The target was the [NiFe]-hydrogenase assembly chaperone HybE from Betaproteobacteria.

Target sequence: MISSAPLFPHHRANPAALVVAAFAAIARTRMAGLPIVNPALEVAVPLMRAHLGEWLGVLVTPWAISLVLLPGDGGQFRALGADETQTWKFASGEYDFIGNDEPELGPYQSCSLFSPVLEFVDQASAEATARAALEALDRPADPTTPGRRAFLRGTFFGAQP

Starting binder sequence: QSIKEFIIENLYDYADPFKEDFRLFAEKNEGDEETLKKRFVKFIAKNLKLPPEFRKEIEEILQ

Predicted complex (target, then binder):
Amino acid sequence: MISSAPLFPHHRANPAALVVAAFAAIARTRMAGLPIVNPALEVAVPLMRAHLGEWLGVLVTPWAISLVLLPGDGGQFRALGADETQTWKFASGEYDFIGNDEPELGPYQSCSLFSPVLEFVDQASAEATARAALEALDRPADPTTPGRRAFLRGTFFGAQP
Amino acid sequence: QSIKEFIIENLYDYADPFKEDFRLFAEKNEGDEETLKKRFVKFIAKNLKLPPEFRKEIEEILQ
Repeated sequence: MISSAPLFPHHRANPAALVVAAFAAIARTRMAGLPIVNPALEVAVPLMRAHLGEWLGVLVTPWAISLVLLPGDGGQFRALGADETQTWKFASGEYDFIGNDEPELGPYQSCSLFSPVLEFVDQASAEATARAALEALDRPADPTTPGRRAFLRGTFFGAQP
Repeated sequence: QSIKEFIIENLYDYADPFKEDFRLFAEKNEGDEETLKKRFVKFIAKNLKLPPEFRKEIEEILQ
């Protein structure tokens, strides 16, 4: 007997533009003008790639930077309820992703990296940090990794020579 | 330092914006402070993509 999963949209093509459109709409509506919003930032997905047949990216919004994972053709993605997590393995370690959804995207998963993001002075810095974080997933963890100090130099999770 | 610990530190580093946000939320809504705090925390945690266990951290920030 095989458990059936809920039906939900699977993305056959890179969904980055769809993600950007969905969160840009949120930035103009429910999140508009809130004190925790960084007005120097805008919504972007600087990098999104395949991971085990699913779509793994990093989402920059004026209120948070997070990893996002959307269903592709890999068969590994689960649509998660409010208190559920799914663990994904990377060279840098294991990360628990939580469930979420938006009408325009259907179900997706996320892992918060920065919440909020008021420390970022401009979009270029936020996007560089987001890209570095996604790329760092594939590097073995360095216990001496400088956290917030490395971020001020535009590096997240990375070791400094 | 784990990502969880890093996020918790970041939340506390920016406590004043959260308090301001809650103050504005409470001005727009009716209810006792404790009920309003729980509603606000649920809204913020969802949009910041924080696991449910982080709700207690945000509640402490708002004390």

All structures were computational models, and the binding outcomes drawn from them were predictions, not measurements.

## Variant 1: position 20

Substituting E to D at position 20, in the binder's first helix, was predicted to destabilize the complex severely. E20 had packed against target P35. The shorter side chain may have fallen short of that proline, but the variant could not be placed reliably, leaving its contacts uncertain. The starting design remained the reference.

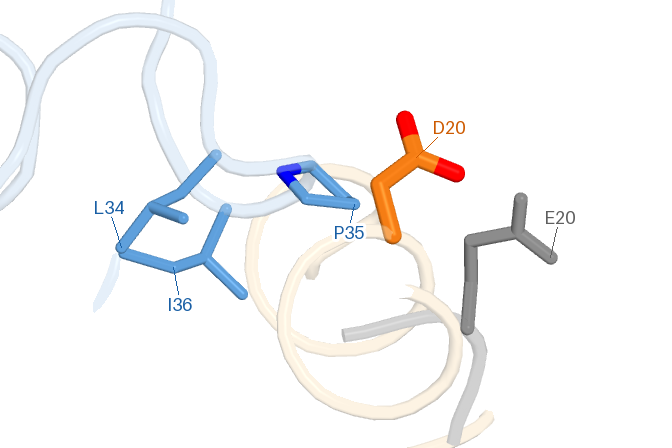
E to D at position 20, overlaid on the earlier pose near target L34, P35 and I36, with the old side chain gray, the new one orange and target residues blue. Dashes in these pictures mark polar contacts in a single prediction; the description keeps to bonds found in a majority of the models.

## Variant 2: position 21

Changing D to S at neighboring position 21 was predicted to stabilize the complex greatly. D21 had rested against target P35 and I36, whereas serine packed on I36 and hydrogen-bonded to its backbone. A small, neutral hydroxyl probably suited this nonpolar loop better than a carboxylate, which is costly to shield from water. This variant became the reference.

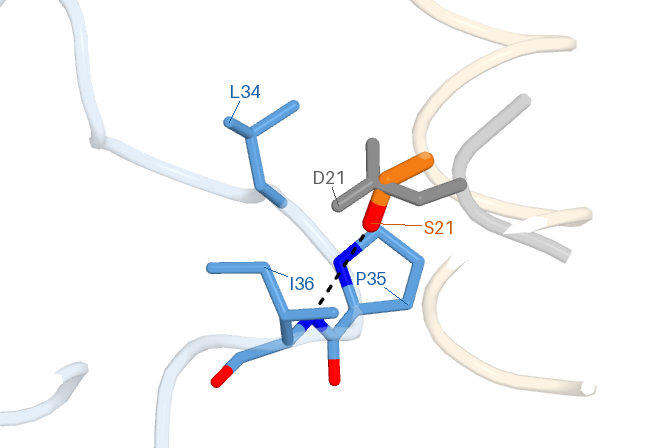
D to S at position 21, beside target L34, P35 and I36.

## Variant 3: position 49

K to M at position 49, in the loop after the binder's second helix, was predicted to be harmless. Both residues packed against target F23, Y108 and S110, suggesting that this partly aromatic site needed a long side chain more than a charge. The reference was unchanged.

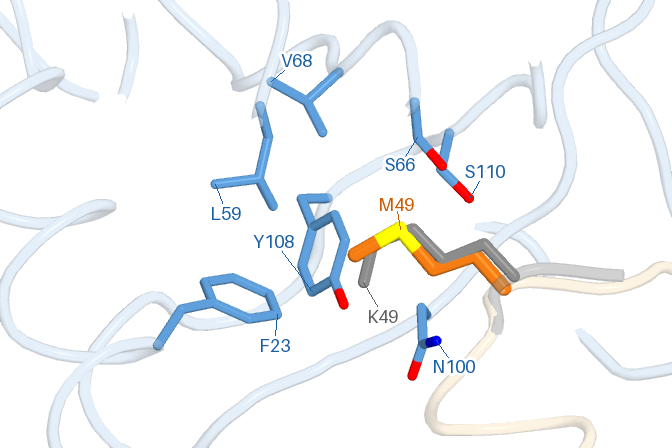
K to M at position 49, among target residues including F23, Y108 and S110.

## Variant 4: position 7

The substitution of I to R at position 7, in the first helix, was predicted to be neutral. Isoleucine had touched target S112, and arginine reached L113 as well. That gain may have been offset elsewhere, as binder N10 and F18 lost their contacts with target P116. I7 was retained.

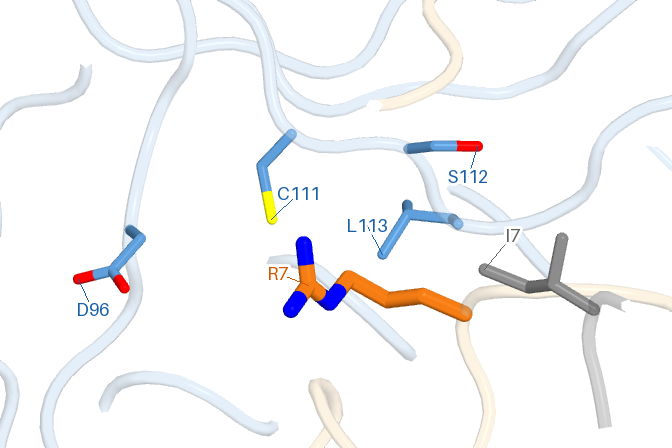
I to R at position 7 near target S112 and L113, with the old binder overlaid on the new pose.

## Variant 5: positions 3, 20 and 55

Together, I to M at position 3, E to D at position 20 and R to K at position 55 were predicted to be very harmful. M3 packed on target Y95 and L113, where isoleucine had made only glancing contacts, but D20 lost target P35 and the binder shifted. Neither residue at position 55, in the third helix, engaged the target consistently. Given variant 1, D20 was the likeliest cause, and none of the substitutions was kept.

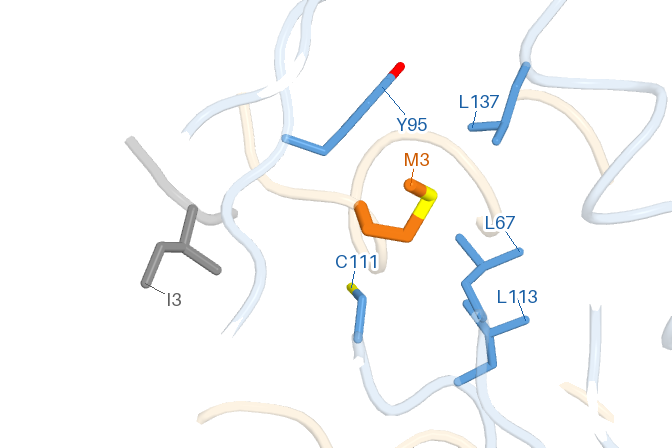
I to M at position 3 near target Y95 and L113, with the old binder overlaid on the new pose.

## Variant 6: position 43

A large destabilization was predicted for F to Y at position 43, in the second helix. F43 had packed against target R30, M31 and L34. Tyrosine exchanged that packing for a hydrogen bond to the R30 backbone, and binder P17 and S21 lost packing on target P35 and I36, respectively. Accommodating the hydroxyl seemingly cost more than the bond returned, and F43 stayed.

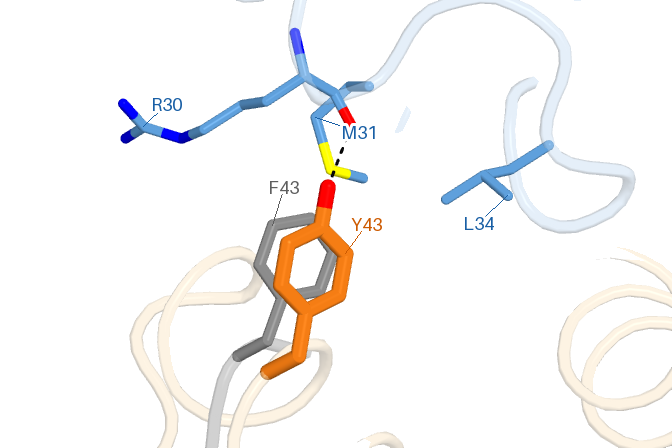
F to Y at position 43, beside target R30, M31 and L34.

## Variant 7: position 47

Replacing N with E at position 47, later in the same helix, was predicted to be harmless. The hydrogen bond to target R30 became a salt bridge, while packing on M31 and a main-chain bond to W63 persisted. The new charge also lay near target E102, where repulsion may have cancelled any benefit. The reference kept N47.

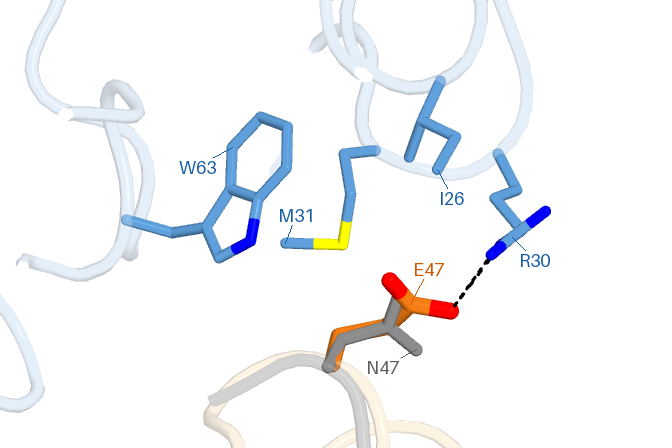
N to E at position 47, with target I26, R30, M31 and W63.

## Variant 8: position 44

I to Y at position 44, also in the second helix, was predicted to destabilize the complex strongly. Both residues packed on target I36, but with tyrosine present, binder F18 lost its contacts with target I36 and P116. The bulky ring probably crowded this hydrophobic cluster, and it was not carried forward.

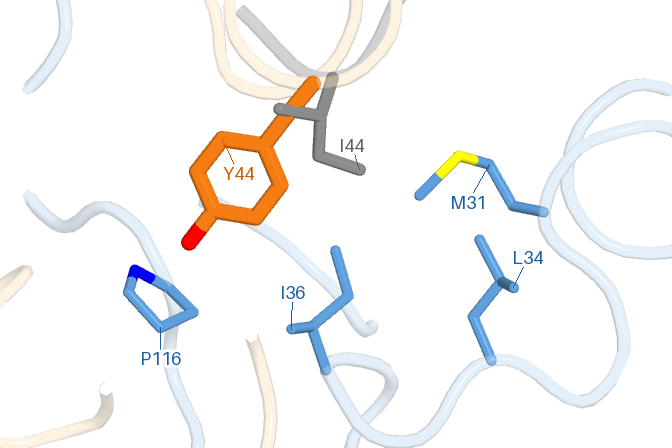
I to Y at position 44, near target M31, L34, I36 and P116.

## Variant 9: position 10

Substituting N to P at position 10, in the first helix, was predicted to leave stability essentially unchanged. Proline gave up the hydrogen bonds from N10 to the backbone of target S115 and P116, and the binder shifted. New bonds from binder K46 to target N100 and E102 may have compensated for the loss. N10 remained in the reference.

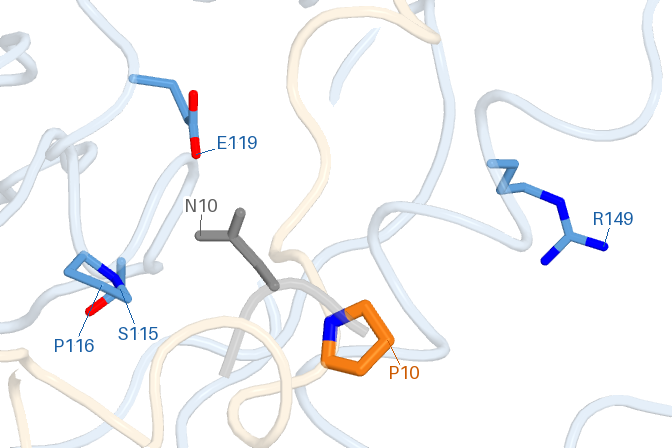
N to P at position 10, near target S115, P116, E119 and R149.

## Variant 10: positions 6, 21 and 48

The combination of F to Y at position 6, S to A at position 21 and L to M at position 48 was predicted to be harmful. In the first helix, Y6 packed on target R149 instead of F114 and R153, and A21 lost the hydrogen bond to target I36. In the second helix, M48 retained packing on target W63 and S115 and reached P116, but lost the main-chain bond to S115. These effects could not be separated here, and all were set aside.

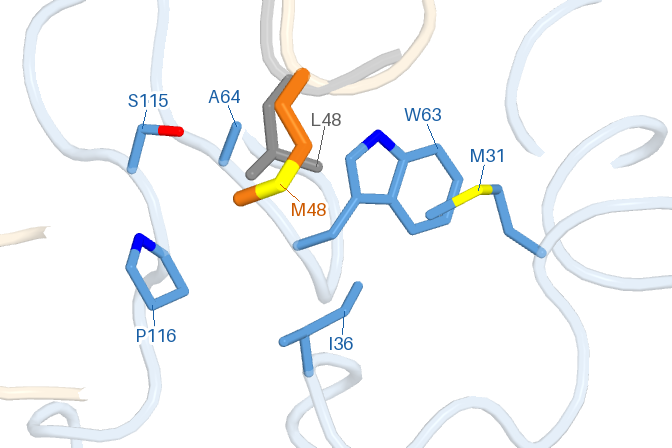
L to M at position 48, among target residues including W63, S115 and P116.

## Variant 11: positions 6, 10 and 20

F to Y at position 6, N to I at position 10 and E to F at position 20 were jointly predicted to be very harmful. The binder shifted, and none of the new residues held a lasting contact. Packing on target F114, R153 and P35 disappeared, as did the bonds to the backbone of S115 and P116. The first helix appeared to have loosened, although no single substitution could be blamed. The reference stood.

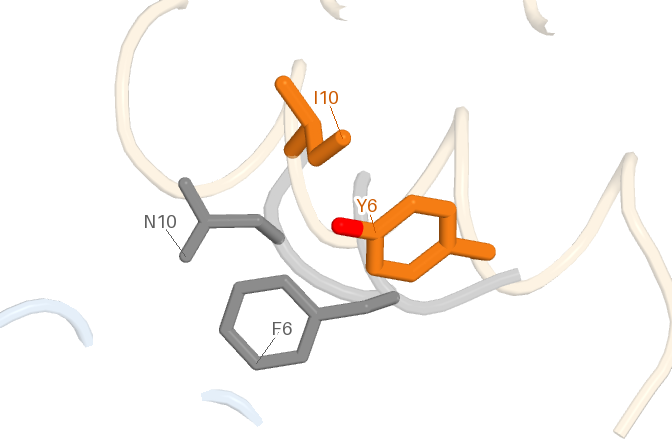
F to Y at position 6 and N to I at position 10, with the old binder overlaid on the new pose and no target residue close enough to draw.

## Variant 12: position 21

On its own, S to A at position 21 was predicted to destabilize the complex. Alanine packed on target P35 but lost both the packing and the hydrogen bond that serine made with I36. This suggested that the hydroxyl contributed beyond mere smallness, and that its loss accounted for at least part of the decline in variant 10. S21 was retained.

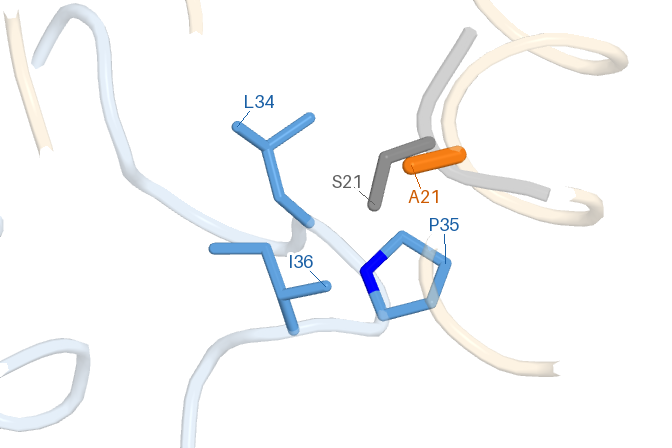
S to A at position 21, beside target L34, P35 and I36.

## Variant 13: positions 18, 48 and 49

Combining F to L at position 18, L to F at position 48 and K to M at position 49 was predicted to be helpful. L18, in the first helix, kept contact with target I36 but relinquished P116. F48 packed on both, in addition to W63 and S115, and added a main-chain bond to target S112. M49 preserved the packing of lysine.

Since M49 alone had been predicted to be harmless, the gain plausibly came from moving aromatic bulk from position 18 to position 48, though neither substitution was tested separately. This variant became the reference.

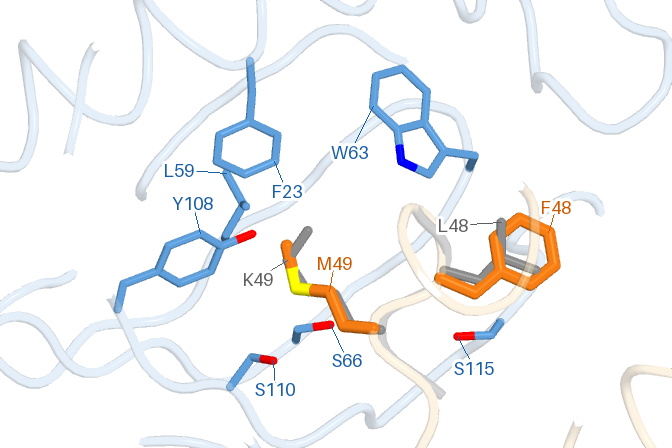
K to M at position 49 and L to F at position 48, among target residues including F23, W63, Y108 and S115.

## Variant 14: position 7

Changing I to Q at position 7 was predicted to be harmful. In the new reference, I7 packed on target S112 and L113, but glutamine reached only S112. The binder shifted, and its N10 and Y14 lost their bonds to the target backbone. Unlike arginine, glutamine may have offered too little hydrocarbon surface to reach L113. I7 stayed.

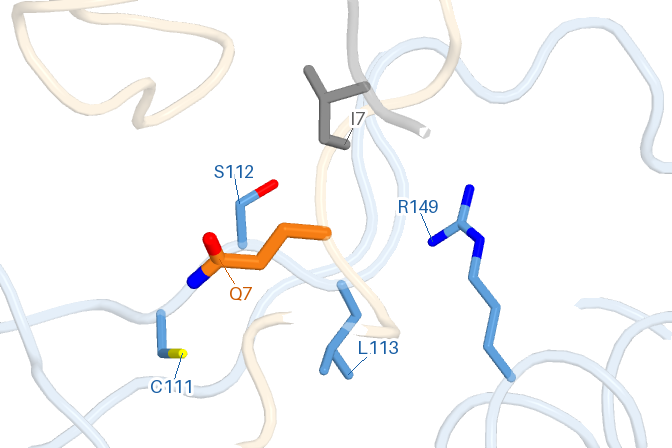
I to Q at position 7 near target S112 and L113, with the old binder overlaid on the new pose.

## Variant 15: position 1

No appreciable effect was predicted for Q to M at position 1, the binder's amino terminus. Glutamine had grazed target R148, and methionine merely brushed R149 and R153. The position was probably too peripheral for added hydrophobicity to matter, and Q1 was kept.

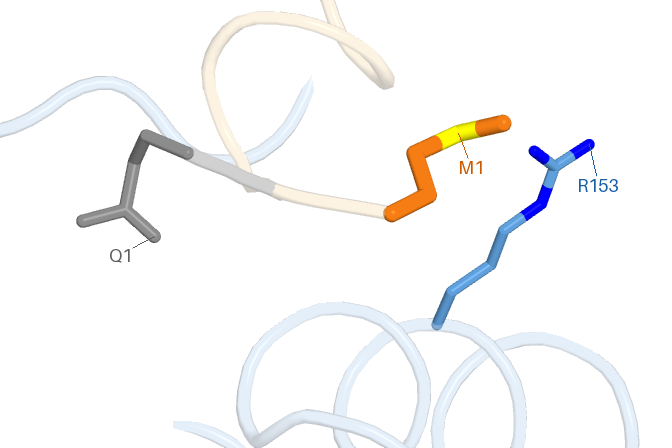
Q to M at position 1 near target R153, with the old binder overlaid on the new pose.

## Variant 16: position 10

N to R at position 10 was predicted to be harmless. Arginine preserved the bond to the backbone of target P116, packed on F114 and formed a salt bridge with E119, while binder Y14 exchanged packing on E119 for a further hydrogen bond. The added contacts did not explain the lack of a gain, and the reference was unchanged.

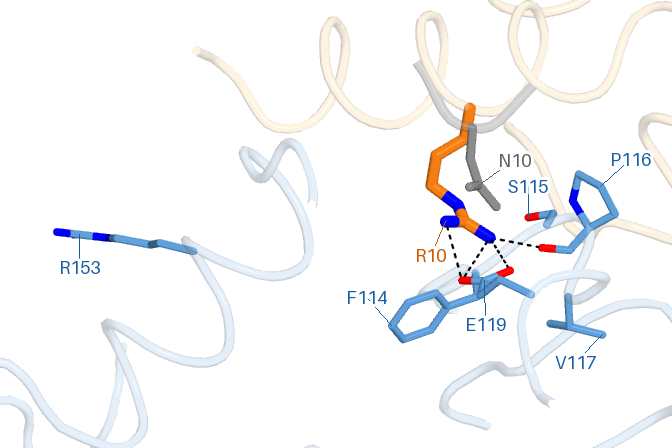
N to R at position 10, among target residues including F114, P116 and E119.

## The resulting design and the target's preferences

The best design was variant 13, which carried S21, L18, F48 and M49. It had a confidently modeled interface and was predicted to form a far more stable complex than the starting design.

Final binder sequence: QSIKEFIIENLYDYADPLKESFRLFAEKNEGDEETLKKRFVKFIAKNFMLPPEFRKEIEEILQ

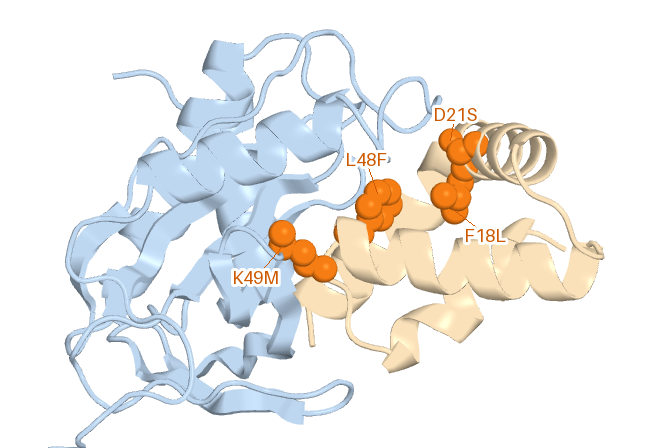
The final complex, with the target pale blue, the binder pale orange and side chains that differ from the start as orange spheres.

The predictions favored close, largely nonpolar packing around the target loops containing L34 to I36 and S115 to L118, to which binder Y14 and P17 contributed without being varied. Position 21 did best with a small hydroxyl that bonded to the backbone of target I36, and position 20 with glutamate against target P35. Phenylalanine suited position 43, against target R30, M31 and L34, and a compact aliphatic residue suited position 44. F48, accompanied by the smaller L18, covered target I36, W63 and P116. Positions 7 and 49 accepted either a hydrophobic residue or a long basic one, while positions 1, 10 and 47 tolerated the single substitutions tried without benefit.

The predictions argued against aspartate at position 20 or 21, alanine at 21, glutamine at 7 and tyrosine at 43 or 44. Added salt bridges at positions 10 and 47 brought no predicted advantage, suggesting that fit mattered more to this surface than extra charge pairing.